Q: The target is a STAS domain-containing protein from Pseudogulbenkiania, possibly just one domain of it, and the binder is a 76-residue minibinder. What are the two sequences, and where do they meet?
Target sequence: MNDTAASSRLQLSGRIDMDSAAAQLAQLKRQLNGSAAQEIDLSGVTASDSAALALLLELVRHGRQGGRVLRIGTLPPTLASLARLYGLDELLQGPSGNLS
Starting binder sequence: SKEKLKKAFKFGEAANKKGPSSNTLQELLELVKKLGSISKLASQEKQYQKLEKLADAGDEEAFKKEFKKIIREWLQ

This is the structural model for those sequences.
Amino acid sequence: MNDTAASSRLQLSGRIDMDSAAAQLAQLKRQLNGSAAQEIDLSGVTASDSAALALLLELVRHGRQGGRVLRIGTLPPTLASLARLYGLDELLQGPSGNLS
Amino acid sequence: SKEKLKKAFKFGEAANKKGPSSNTLQELLELVKKLGSISKLASQEKQYQKLEKLADAGDEEAFKKEFKKIIREWLQ
């Protein structure tokens, strides 16, 4: 068993856009509900736009509604630039982002 | 062809009535719309309209403040 095993992280990968966002979100919510993941890992995301940010925000909200505080892993450079430009990096981490 | 790509960008840019800085505000407005669609929360119409008016006025500071407030409330 790995110290940083997949059981502790929910991995997003591939292309994320509005055409596929609803199906991807449904799949990710099922994975989250069936796991002990406490971090969202975005290292596998290859193509994205603001739809990826919307999906990420809904995942975080969904986790909170289920009593789980998800940490956001390292964003790919393009997505990180968008999040910073939009001021979402502060909202996703927040001063009290780690709630028990 | 490239003319099709330009038409697609022009449809997206039809919501951008301002210069380059307003493109960012319009992208944020689209993000709020995407969030409403993804989360299936239709109750945010008044907040969306307020953001739209701020974007039309080019008031970046007020827009960003209201945008953050809406997202923060949504994340609670």

A: In the predicted complex, two binder helices lie against target helices and the loop residue G87. Along binder helix 2, T24 touches target L85, and E27 and L28 meet Y86. L31 sits among S50, A54 and Y86, K34 hydrogen-bonds S50 and lies along M18, L35 covers A54 and L57, and I38 reaches M18, A54 and E58. On binder helix 4, F67 meets L88, K68 pairs with E90, and I71 fills a pocket of L57, L88 and L91. W74 covers L57, E58 and R61, while L75 sits against L57, V60 and R61, its backbone hydrogen-bonded to R64. All of this, structures and binding effects alike, comes from computation, not from measurement.

Q: Start with helix 4 and the binder's last residue. Does I71T+Q76M reduce predicted binding to the target?

A: Yes, it is predicted to reduce it. I71 loses a greasy side chain that sat among target L57, L88 and L91; Q76 had only slight contact with R64. The variant's pose is too uncertain to show new contacts. Threonine's smaller, more polar side chain probably suits that pocket poorly, but the two substitutions were not separated. The starting design stays the best so far.

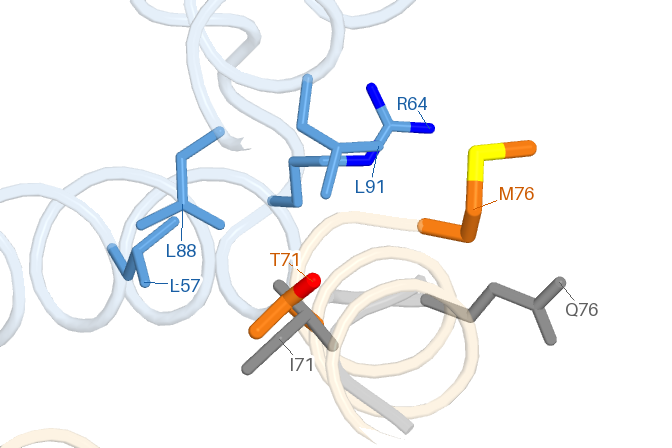
I71T+Q76M, with the old side chains in gray, the new ones in orange and target residues L57, R64, L88 and L91 in blue. In every panel, a dashed line is a polar contact in that particular model; some don't hold up in repeat predictions, and the text doesn't count them.

Q: Is the K68S+W74E variant going to bind the target worse, by prediction?

A: Yes, worse. K68 had a salt bridge to target E90, which serine cannot form, and W74 had broad contact with L57, E58 and R61. Losing a charge pair and an aromatic surface together plausibly explains the drop, though not how it divides between them. No reliable new contacts can be read. The starting design remains the reference.

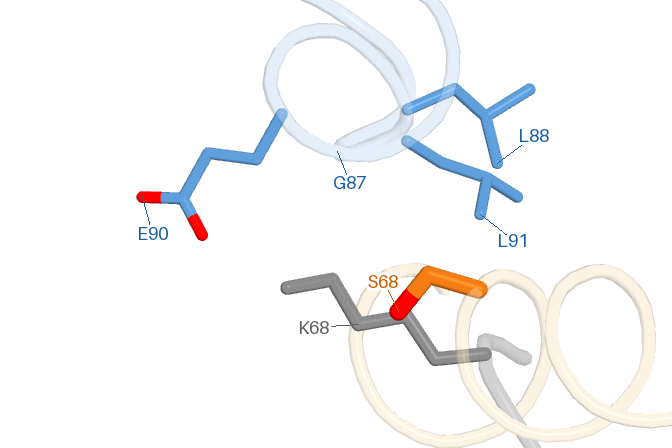
The K68S substitution, near target residues G87, L88, E90 and L91.

Q: What's the predicted binding verdict on E27D, in helix 2?

A: Indifferent: no real change. D27 keeps both the hydrogen bond and the contact with target Y86. Aspartate is one carbon shorter but has the same charge, which probably is why little changes. With no gain, E27 is kept.

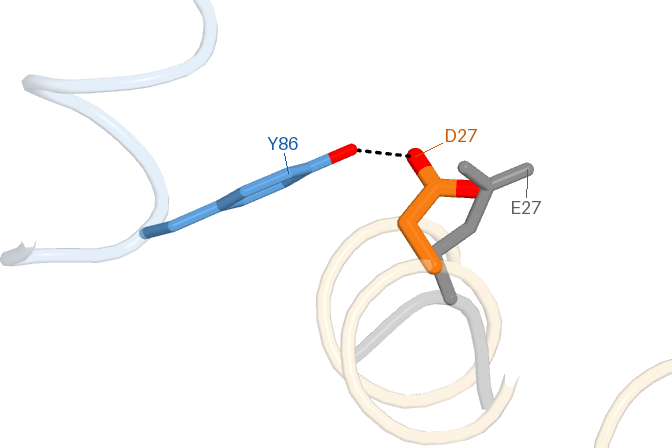
E27D beside target residue Y86.

Q: Classify the L75F variant as affinity-enhancing, affinity-reducing or neutral toward the target.

A: Affinity-reducing, by prediction. L75 sits near the end of helix 4, against target L57, V60 and R61. Phenylalanine is also hydrophobic, so lost greasiness is an unlikely cause; its bulkier ring may not fit where leucine did. The modelled pose is not firm enough to check. L75 stays.

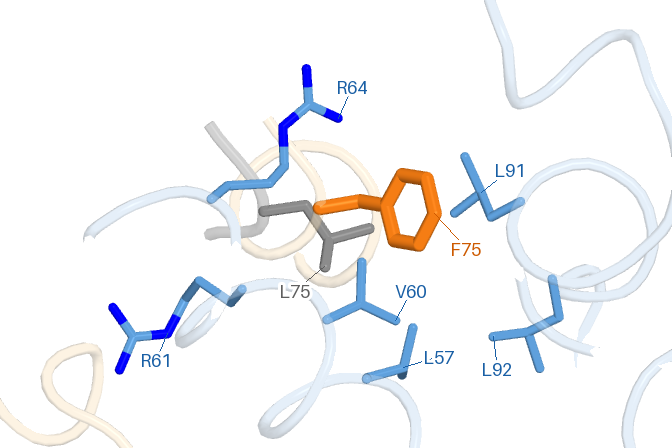
L75F among target residues L57, V60, R61, R64, L91 and L92.

Q: Could L75Y weaken the interaction with the target?

A: Yes, it likely weakens it. The position is the same, and so are the contacts at stake: L57, V60 and R61 on the target. Tyrosine brings a similar large ring plus a polar hydroxyl, so size is again a reasonable suspect, though the uncertain pose leaves this open. L75 is retained.

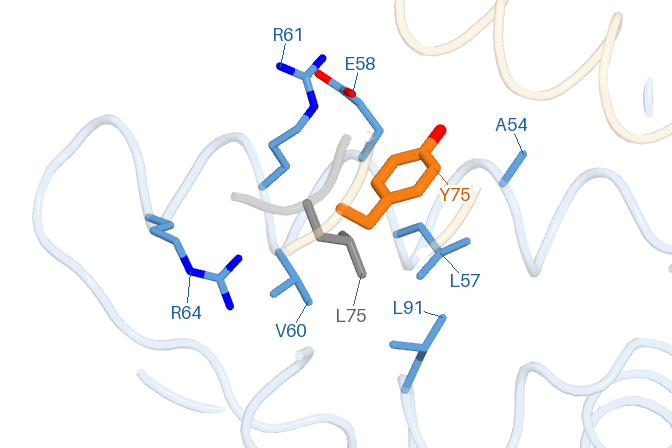
L75Y near target residues A54, L57, E58, V60, R61, R64 and L91.

Q: Back on helix 2, does S22A+K34E reduce predicted binding?

A: Yes, it is expected to reduce it. S22 had no steady contact with the target, while K34 hydrogen-bonded S50 and lay along M18. Glutamate reverses the charge at 34 and may disrupt that arrangement, but the pair was tried together and the new interface is unresolved. Neither substitution is carried forward.

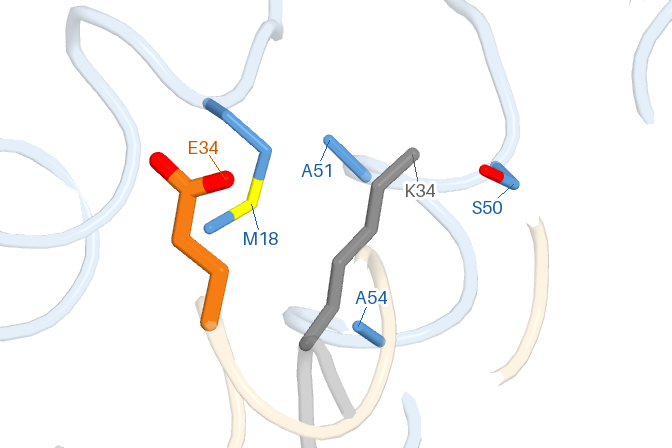
K34E laid onto the earlier design's pose, near target residues M18, S50, A51 and A54.

Q: Is the K34E+L35I variant going to bind the target worse?

A: Yes, worse, according to the prediction. The same charge reversal at 34 now comes with a reshaped side chain at 35, where leucine covered target A54 and L57. Isoleucine is just as hydrophobic but branches closer to the backbone, so its fit could differ. The model settles on no dependable pose, and the shares of blame are unknown. K34 and L35 stay.

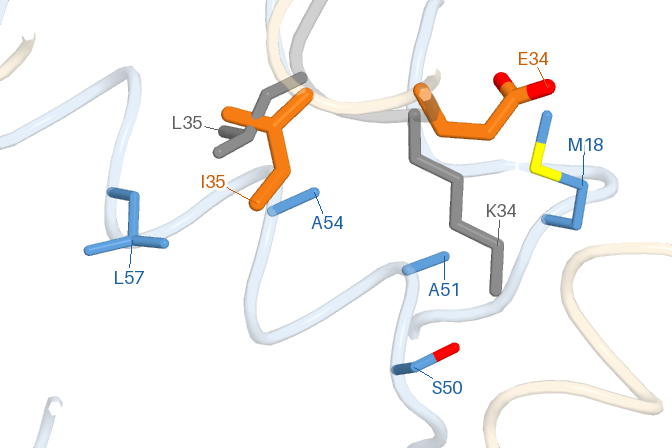
K34E+L35I near target residues M18, S50, A51, A54 and L57.

Q: What's the predicted verdict on L28F+I38T?

A: Unfavorable: weaker binding. The binder shifts on the target. F28 leaves Y86 for L53, A54 and L57, T38 has no steady contact where I38 met M18, A54 and E58, and K34 loses its hydrogen bond to S50. Threonine's smaller, more polar side chain may anchor position 38 less well, but the substitutions came together. The starting design still leads.

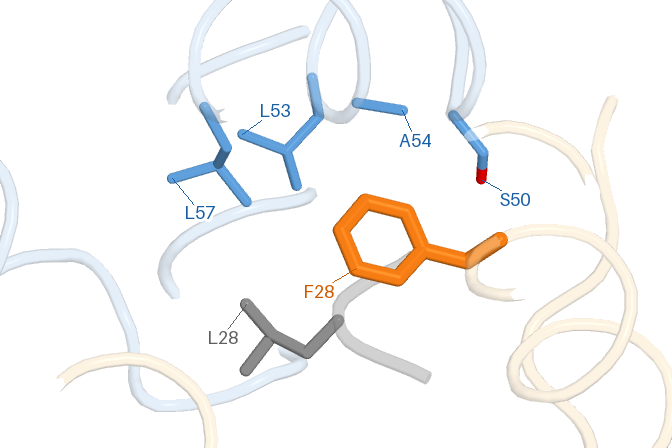
L28F near target residues S50, L53, A54 and L57, with the old binder laid onto the new pose.

Q: Classify F67K+K68H as affinity-enhancing, affinity-reducing or neutral.

A: Affinity-reducing, and by a large predicted margin. F67 met target L88, and K68 paired with E90 beside G87. Lysine puts a charge where an aromatic ring met a leucine, and histidine is a less dependable positive charge than lysine. Either could hurt; the variant's contacts cannot be trusted enough to say which does. Both original residues stay.

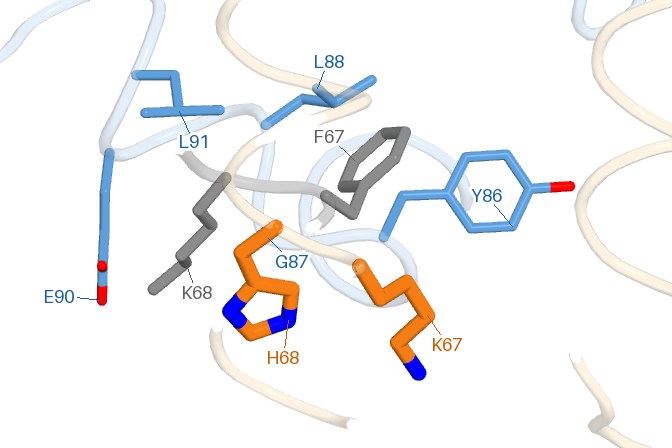
F67K+K68H laid onto the earlier design's pose, near target residues Y86, G87, L88, E90 and L91.

Q: Could L31V+W74E weaken the interaction?

A: Yes, it likely weakens it. L31 sat among target S50, A54 and Y86, and valine offers less side chain to fill that space. W74E again swaps an aromatic surface for a charged group. Both changes plausibly cost contact, but they are not isolated and the pose is unclear. L31 and W74 are kept.

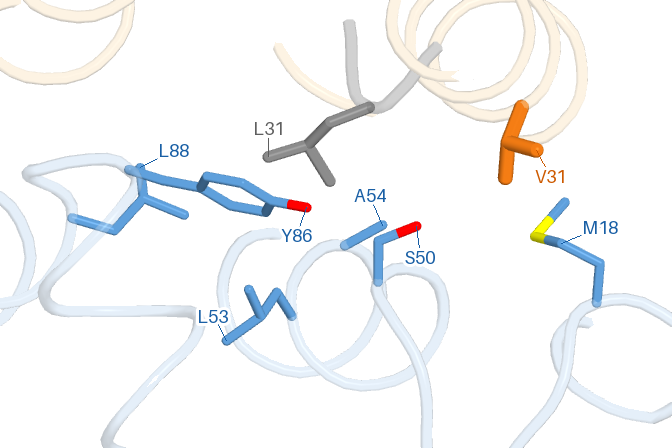
L31V laid onto the earlier design's pose, near target residues M18, S50, L53, A54, Y86 and L88.

Q: Now position 74 alone: does W74Q reduce predicted binding?

A: Yes, it is predicted to reduce it, and here the effect belongs to one substitution. Tryptophan's contacts were with target L57, E58 and R61. Glutamine is polar and lacks the ring, so it probably covers L57 less well, though its own contacts are not confidently placed. W74 stays in the best design so far.

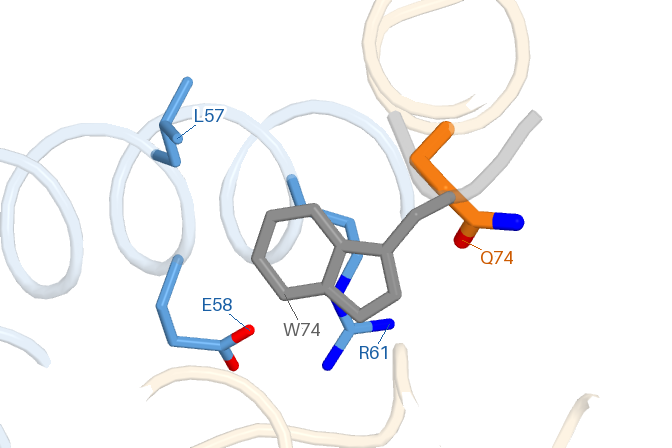
W74Q near target residues L57, E58 and R61.

Q: Is the K68V+L75K variant going to bind the target worse?

A: Yes, much worse, by prediction. Valine cannot keep the salt bridge K68 made to E90, and lysine puts a charge where L75 met L57 and V60. In effect, charge is removed where it had a partner and added in a greasy spot. That is a sensible inference, but no solid pose backs it, and the two effects are not separated. Neither change is kept.

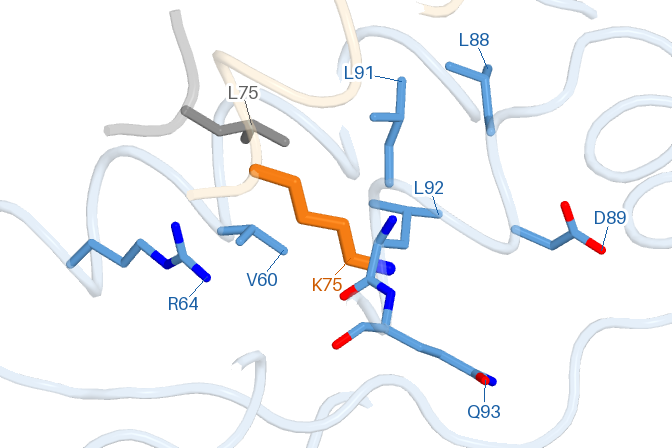
L75K laid onto the earlier design's pose, near target residues V60, R64, L88, D89, L91, L92 and Q93.

Q: What's the predicted verdict on L28M, in helix 2?

A: Favorable: much stronger binding. M28 still meets target Y86, as L28 did. Elsewhere, I38 gains L25 and L55 but loses M18, and L75 picks up L99. Methionine's flexible side chain may settle better against the tyrosine ring, yet these modest changes do not really explain so large a gain. L28M is carried forward, making this the best design so far.

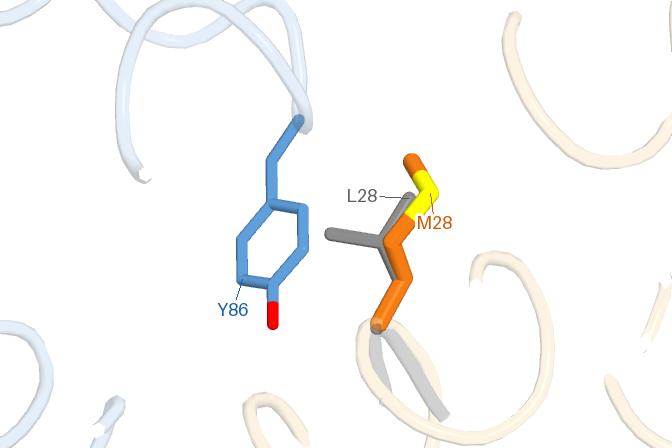
L28M beside target residue Y86.

Q: On that new background, classify S37D+I71N.

A: Affinity-reducing, strongly so in the prediction. S37 made only marginal contact with target M18, whereas I71 was set among L57, L88 and L91. Asparagine is polar and poorly suited to that greasy pocket, a likely contributor, but D37 adds a charge and was not tested apart. The new contacts are unresolved. The L28M design is unchanged.

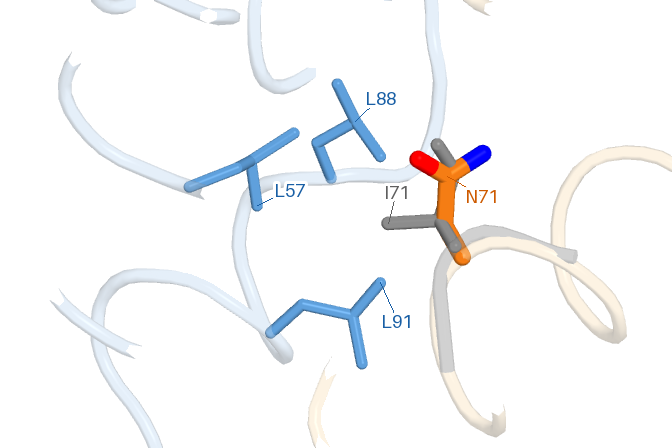
I71N near target residues L57, L88 and L91.

Q: Could K34W+L75M weaken the interaction?

A: Yes, it likely weakens it. W34 covers target M18, A21 and A54 but gives up the hydrogen bond to S50. M75 keeps L57, V60 and the backbone hydrogen bond to R64, but not L99. E27 also loses its contact with Y86, though not its hydrogen bond. The lost polar contact at 34 may matter more than the added surface, but the pair is not separated. K34 and L75 stay.

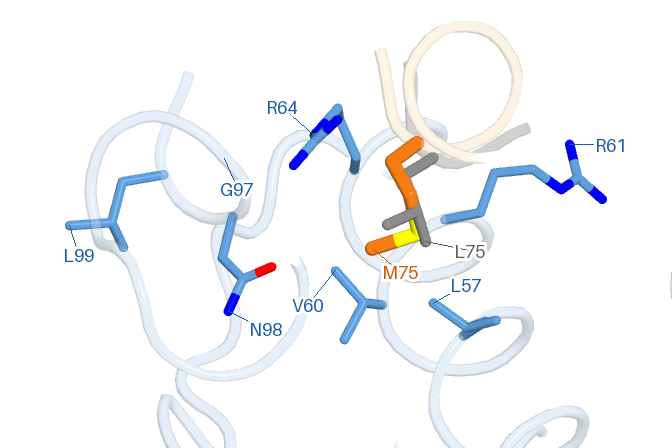
L75M near target residues L57, V60, R61, R64, G97, N98 and L99.

Q: Does W74D reduce predicted binding?

A: Yes, it is predicted to reduce it greatly. In the current best design, W74 lies mainly against target R61. Aspartate could in principle attract that arginine, but it is small and charged and gives up the whole aromatic surface, which is probably the greater loss. The model offers no trustworthy pose to test this. W74 remains.

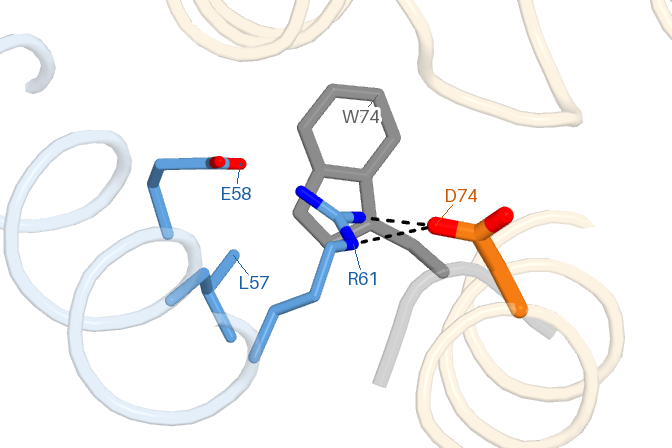
W74D near target residues L57, E58 and R61.

Q: Is the I38L+L41D variant going to bind the target worse?

A: No, better, by prediction. L38 now reaches M18, A22 and A54 as well as A21 and L25, though it gives up L55 and E58. D41, in a loop, has no steady contact, where L41 had touched R61. W74's side chain also gains a hydrogen bond to the backbone of L57. Leucine's shape may suit this hydrophobic patch better, but credit cannot be assigned to either change alone. Both are carried forward.

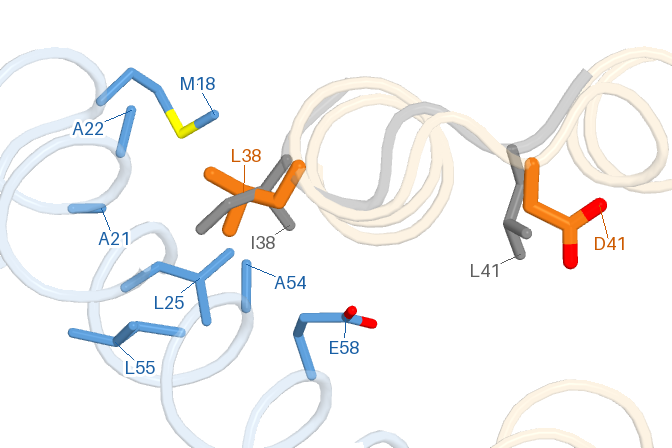
I38L+L41D, with target residues M18, A21, A22, L25, A54, L55 and E58.

Q: What's the predicted verdict on K34G?

A: Unfavorable: weaker binding. G34 keeps only faint contact with target M18 and A54, and the hydrogen bond to S50 is gone. Glycine has no side chain to replace what lysine did, and it can also loosen a helix. K34 stays in the best design so far.

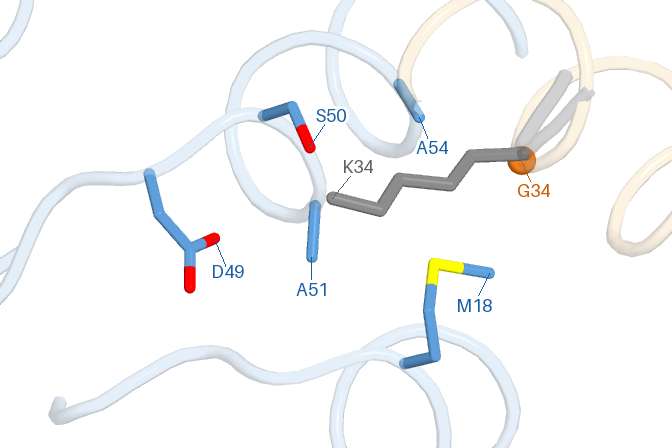
K34G near target residues M18, D49, S50, A51 and A54.

Q: Classify K68R+W74F as affinity-enhancing, affinity-reducing or neutral.

A: Affinity-enhancing, by prediction. R68 keeps the salt bridge to target E90 and adds a side-chain hydrogen bond to the backbone of G87. F74 still covers L57, E58 and R61, though it loses tryptophan's hydrogen bond to L57. Keeping the charge at 68 and the ring at 74 fits the result, but the separate contributions are unknown. Both substitutions are carried forward.

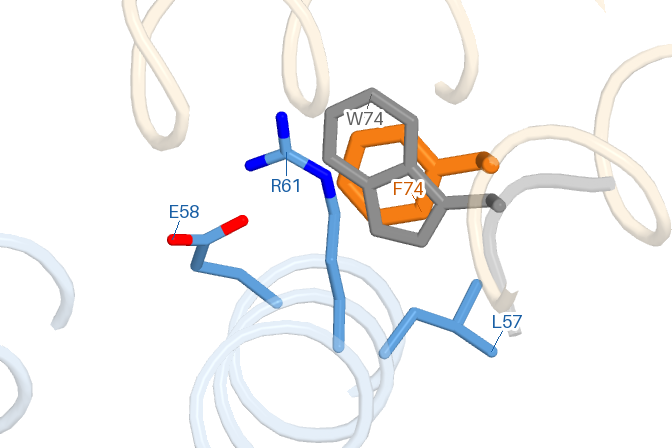
W74F near target residues L57, E58 and R61.

Q: Which design finishes as the best, and how does it differ from the start?

A: The last variant does. It carries L28M, I38L, L41D, K68R and W74F, and is predicted to bind far better than the starting design. Its modelled interface is confident, and D41 now forms a salt bridge with target R61.
Final binder sequence: SKEKLKKAFKFGEAANKKGPSSNTLQEMLELVKKLGSLSKDASQEKQYQKLEKLADAGDEEAFKKEFRKIIREFLQ

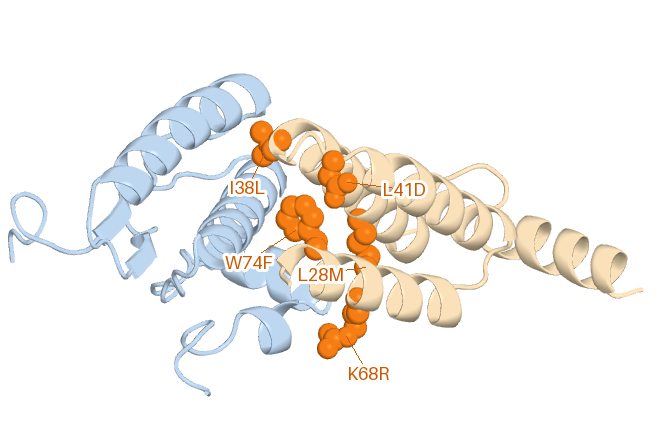
The whole final complex, with the target in pale blue, the binder in pale orange and the side chains that differ from the start as orange spheres.

Q: So what does this target want from a binder?

A: The predictions favor a hydrophobic helix 2 with one well-placed lysine. Methionine at 28 is the clearest gain, tested alone against Y86. K34 should stay: glycine alone weakens predicted binding, and glutamate and tryptophan appear only in weaker pairs. Leucine looks good at 38, where it meets M18, A21, A22 and L25, though it arrived with L41D. At 27, either acid serves Y86.

On helix 4, position 68 seems to want a lasting positive charge facing E90, with arginine or lysine preferred over serine, histidine or valine, none of which was tested alone. Position 74 wants an aromatic ring over L57, E58 and R61; glutamine and aspartate each fail there alone in the predictions. Position 75 favors leucine, since phenylalanine and tyrosine both weaken predicted binding. Keep I71 greasy for L57, L88 and L91, and F67 aromatic for L88, with more doubt, as their replacements came only in pairs. Above all, avoid putting polar or charged groups into the greasy contacts, or removing the charge that faces E90.